User: What is the target, and where does this 78-residue minibinder sit on it?

Target: MNKHQITGAVKNLAGKVQQEAGKLVGNKAQEAKGIHKQVAGKAEKRLGDAKETAKDAKDALKEAELQR

Starting binder: SSEYSEEEKAELKAELREIVETAKEKLREQMKGASPEKQREIREAFRTRFVEILRKYRDNFPEFADVIDVGIEAVAAE

Backbone model:
Amino acid sequence: MNKHQITGAVKNLAGKVQQEAGKLVGNKAQEAKGIHKQVAGKAEKRLGDAKETAKDAKDALKEAELQR
Amino acid sequence: SSEYSEEEKAELKAELREIVETAKEKLREQMKGASPEKQREIREAFRTRFVEILRKYRDNFPEFADVIDVGIEAVAAE
């Protein structure tokens, strides 16, 4: 996994923790902040997934080129 | 793909521990007005729910199982 995949996953987890803590004590503002952080974490992880895919495609093209 | 260094893993373990401890601190602050019975109920609900969440993340990211296990241990600690 790359840095964006991990940072995104950790942010998503932190947001889920905040959402669930808000639910337990009935704090809607804290719950909403947790949901927002989850969305931001998912977006960053998707960026990391796209970068990994692009790197794998670049590596595959380089390998194919070497075998001409 | 990239593998993490042991230093990067240690940073993630510390960060996850801090997330869990911050959540525990926040729960303690928000429940100070509740009865002792209600406080126990909230603490048990937090522990049960967060272990469930952390186990789901562990299943989805098996390469981080050792990092996530730190979070599970932190949730279980009083």

Reply: The target is a CsbD-like protein from Comamonadaceae. The site is mostly helical, with hydrophobic I6, V10, L13, V17 and L24 beside polar N12, K16 and E20. All structures and outcomes here are computed predictions about the interface, not measurements.

User: Does the binder mutation F50->M improve or worsen binding?

Reply: It improves predicted binding and is kept. Both side chains reach from helix 2 to target V17 and E20, while binder L27 loses target L24. Flexible methionine may fit here better than a rigid ring.

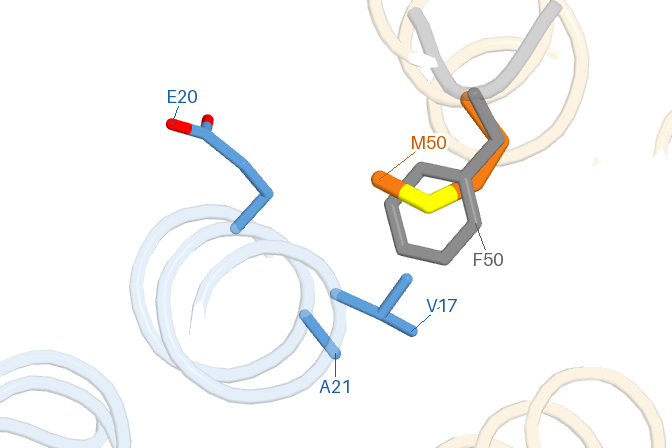
F50->M beside target V17, E20 and A21, with the old side chain gray, the new one orange and target residues blue. Only one of the repeated predictions is pictured each time, with dashes for its possible hydrogen bonds; a bond that most other predictions lack is treated as absent in the text.

User: Would E44->R hurt the binder's grip?

Reply: No, binding is expected to hold steady, and E44 stays. Neither side chain makes lasting contact with the target, which probably explains why reversing this helix 2 charge matters little.

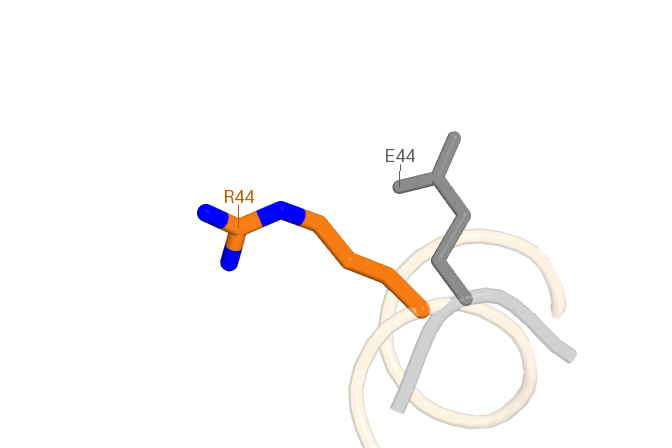
E44->R, with no target residue near enough to draw.

User: What does R49->A do to binding?

Reply: It greatly weakens predicted binding, leaving no reliable placement on the target. Binder R49, in helix 2, forms a salt bridge with target E20 that alanine cannot make. That pairing seems to outweigh any repulsion from nearby target K16.

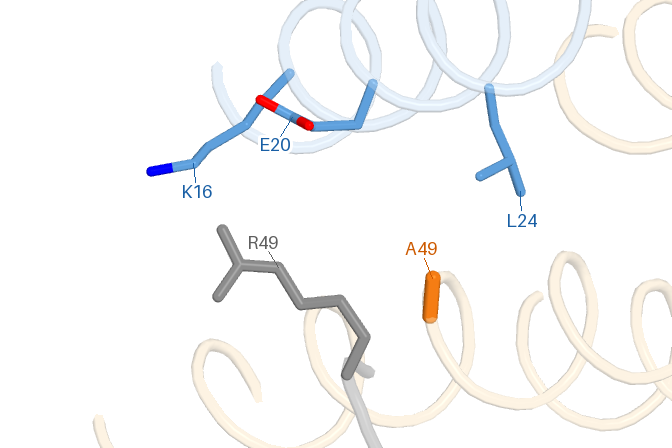
R49->A with target K16, E20 and L24.

User: Can E3->L + E63->D be regarded as beneficial?

Reply: No, the pair is predicted to be inconsequential and is dropped. In the binder's loops, E3 grazes target M1 and N2, and E63 rests against M1. Neither replacement keeps those contacts, suggesting they contribute little.

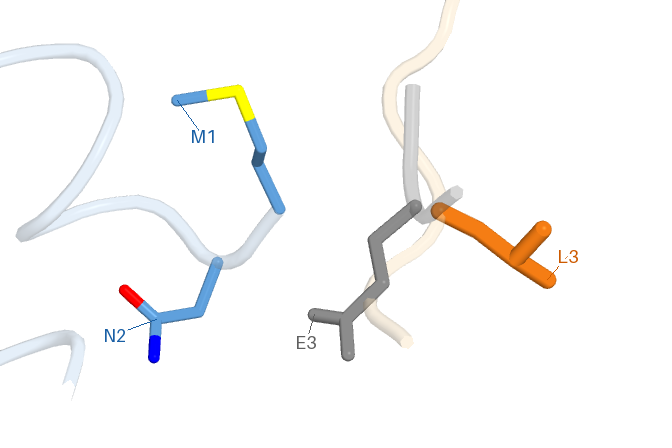
E3->L near target M1 and N2.

User: True or false: the K26->R + L54->R + F64->A mutant binds less tightly than the best design so far.

Reply: False; it is predicted to bind more tightly, so all three carry forward. R26 in helix 1 brushes target Q30, R54 in helix 2 gives up target L13, and loop residue A64 loses target M1 and only skims I6. Meanwhile, binder A45 gains target L24, and binder I53 gains L13 and V17. Helix 2 may settle differently, but no single mutation can be credited.

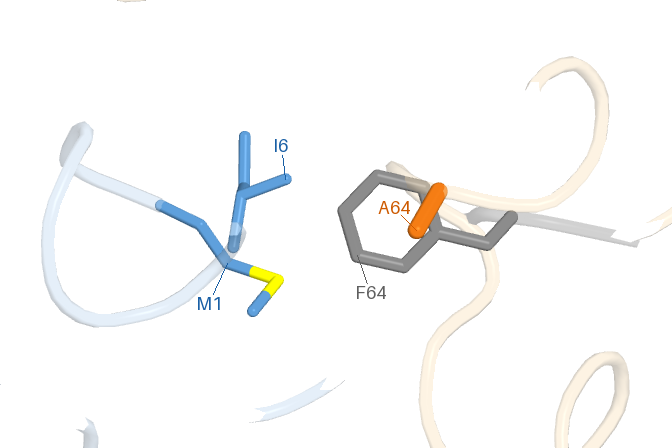
F64->A with target M1 and I6.

User: Does I19->T strengthen binding?

Reply: No, modelled binding stays about the same, so the mutant is set aside. In helix 1, threonine keeps isoleucine's contact with target A14 and adds V17, which binder I53 loses. These shifts may cancel.

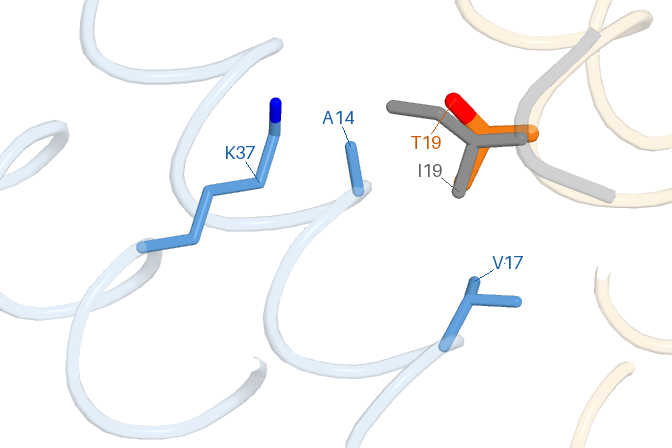
I19->T with target A14, V17 and K37.

User: Does reverting with R26->K improve or worsen binding?

Reply: Neither; the prediction looks neutral, and R26 stays. Both positive side chains just graze target Q30, so arginine here probably does not explain the triple mutant's gain.

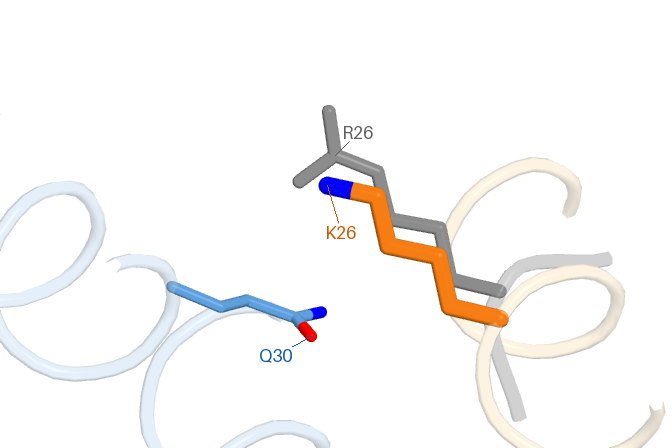
R26->K beside target Q30.

User: Would I19->T + Q30->M + I53->Q hurt the binder's grip?

Reply: Yes, predicted binding falls sharply, with no dependable bound arrangement. Beforehand, binder Q30 meets target V25 and N27, while binder I53 covers L13, K16 and V17. Since I19->T alone is tolerated, suspicion falls on the other two or the combination. Polar glutamine may suit that largely hydrophobic patch poorly.

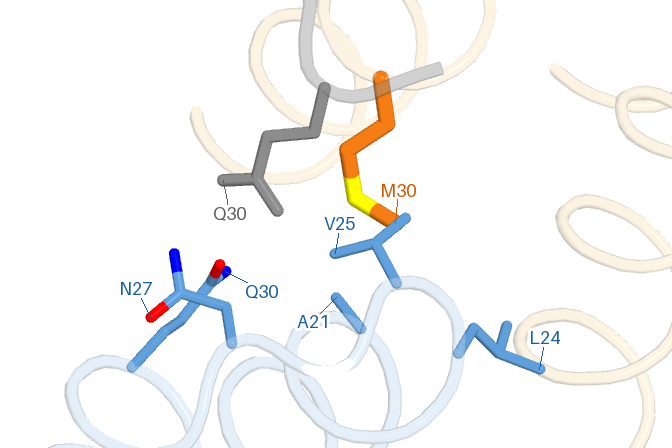
Q30->M, overlaid on the earlier design's pose, near target L24, V25 and N27.

User: What does E3->K + M50->D + Y57->V do to binding?

Reply: It severely weakens predicted binding, and no convincing complex forms. Beforehand, binder E3 touches target N2, M50 touches V17, and Y57 in helix 2 lies against L13 and K16 while hydrogen bonding to N12. Burying a charge by target V17 or losing the tyrosine could each be costly, but their effects are not separated.

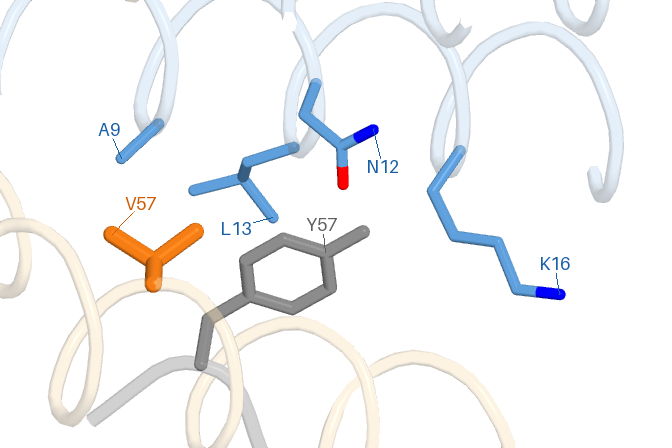
Y57->V, overlaid on the earlier design's pose, with target A9, N12, L13 and K16.

User: Can I19->S be considered beneficial?

Reply: No, its computed effect is negligible, and it is not kept. Isoleucine sits against target A14, whereas serine only brushes A14 and K37. Hydrophobic bulk appears unnecessary here.

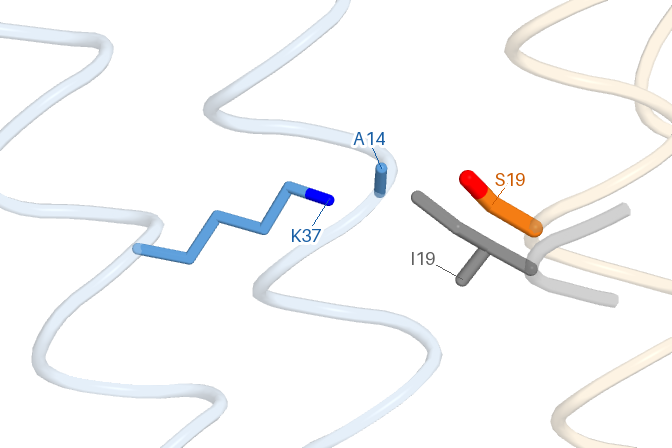
I19->S near target A14 and K37.

User: True or false: Q30->Y + F46->L + Y57->W binds less tightly than the best design so far.

Reply: True, far less tightly in the prediction, with no trustworthy placement. The mutations disturb binder Q30 against target V25 and N27, F46 against A21 and L24, and Y57's hydrogen bond to N12. The bigger rings may crowd the interface and leucine may underfill it, though the blame cannot be divided.

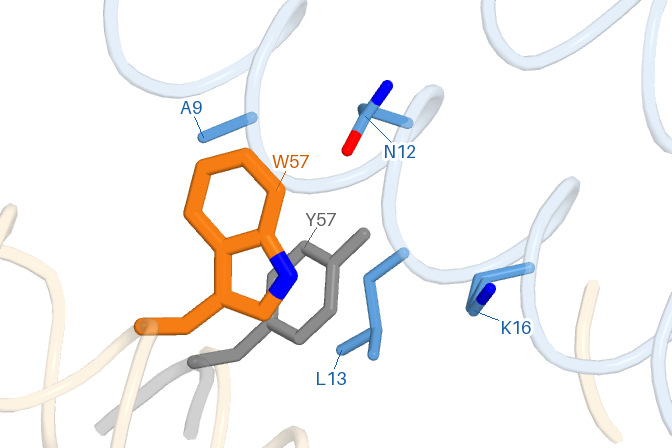
Y57->W with target A9, N12, L13 and K16.

User: Does Y57->E + V67->I strengthen binding?

Reply: No, predicted binding gets weaker. Binder E57 keeps target L13 and gains a salt bridge with K16, but loses the hydrogen bond to N12. In helix 3, V67 rests on target V10, whereas I67 only skims I6 and V10. The new charge pair apparently cannot repay the combined losses.

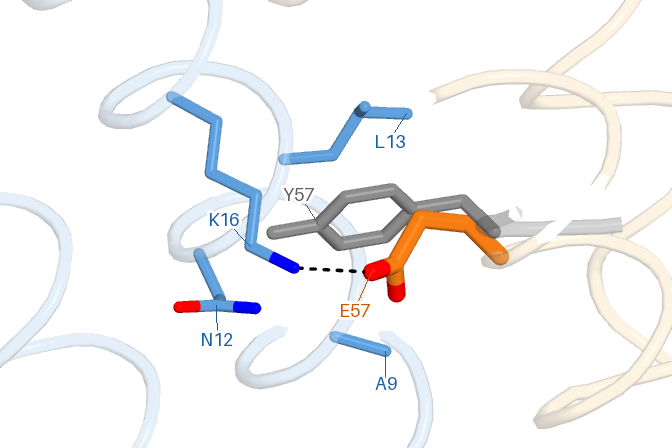
Y57->E with target A9, N12, L13 and K16.

User: Can you tell me whether S2->P + I19->T improves or worsens binding?

Reply: It improves predicted binding, and both are kept. Binder T19 retains target A14, and loop position 2 has no stable contact either way. Elsewhere, binder L12 and A64 gain target I6, while binder I53 loses L13 and V17. Because I19->T alone is neutral, proline seems to matter, alone or with threonine. It may stiffen the loop, but no direct contact explains it.

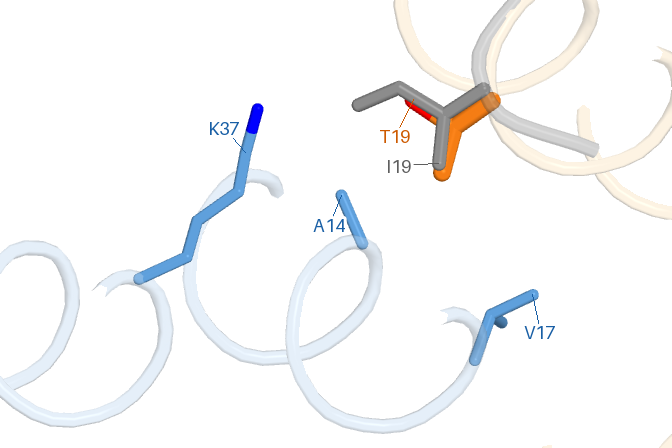
I19->T beside target A14, V17 and K37.

User: Would R54->L hurt the binder's grip?

Reply: No, binding is expected to hold steady, so R54 stays. Leucine regains target L13, but binder L12 loses target I6 and binder Q30 loses its hydrogen bond to target N27, perhaps an even trade. With both reversions neutral, F64->A becomes the likeliest source of the earlier three-mutation gain, though it is not isolated.

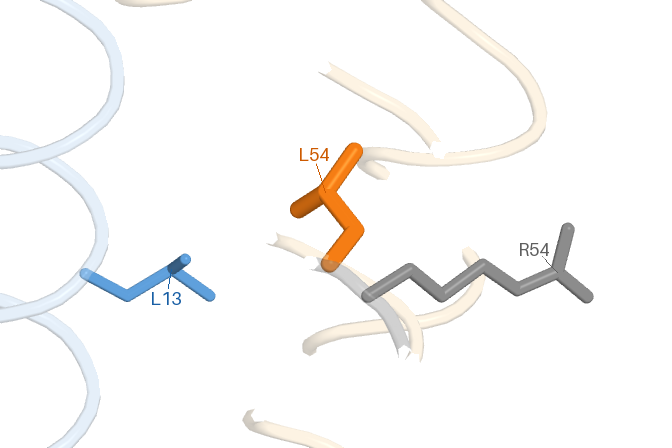
R54->L beside target L13.

User: What does E63->F do to binding?

Reply: It strengthens predicted binding and is kept. The loop glutamate touches only target M1, hydrogen bonding to its backbone. Phenylalanine gives up that bond but spreads across target M1, Q5, I6, A9 and K45, probably burying more nonpolar surface. Binder Y4 also gains target M1 and N2.

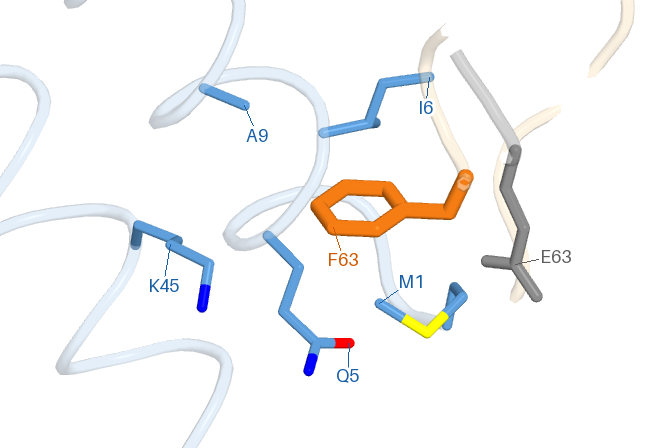
E63->F among target M1, Q5, I6, A9 and K45.

User: Can A45->Y be regarded as beneficial?

Reply: No, it is predicted to be highly detrimental, leaving the binder's placement uncertain. Binder A45, in helix 2, sits against target L24, where there is probably no room for a tyrosine ring.

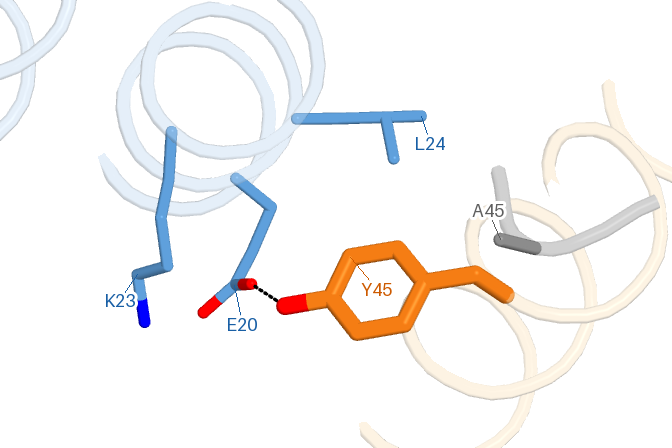
A45->Y near target E20, K23 and L24.

User: Which design is best overall?

Reply: The one carrying S2->P + I19->T + K26->R + F50->M + L54->R + E63->F + F64->A, which is predicted to bind far better than the start.

Its sequence: SPEYSEEEKAELKAELRETVETAKERLREQMKGASPEKQREIREAFRTRMVEIRRKYRDNFPFAADVIDVGIEAVAAE

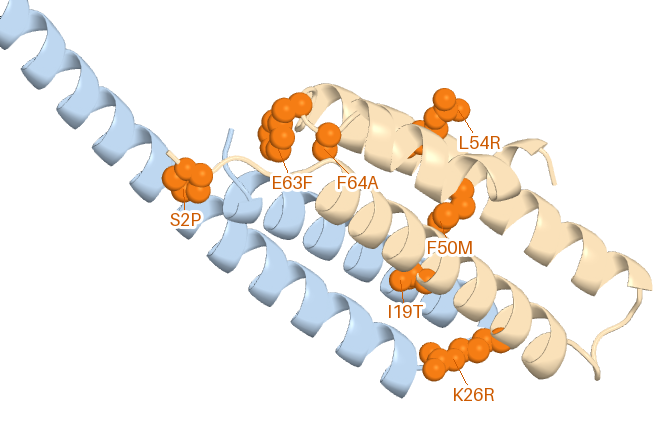
The final complex, with the target pale blue, the binder pale orange and side chains that differ from the start as orange spheres.

User: What does this target want from a binder?

Reply: The predictions favor fitted hydrophobic packing edged by polar anchors. Binder helix 2 carries much of it: small A45 against target L24, aromatic F46 against A21 and L24, positive R49 paired with E20, flexible M50 on V17, nonpolar I53 along K16 and E20, and Y57 hydrogen bonding to N12. Support for F46, I53 and Y57 comes only from contacts and combined mutations. In the binder's loop, the predictions favor an aromatic at 63 over target M1, I6 and A9, and perhaps a small residue at 64.

Binder positions 19, 26, 44 and 54 tolerate the alternatives tried. The predictions argue against removing the arginine at 49 or adding bulk at 45 and, less certainly, against a charge at 50, a polar residue at 53 or replacing the tyrosine at 57.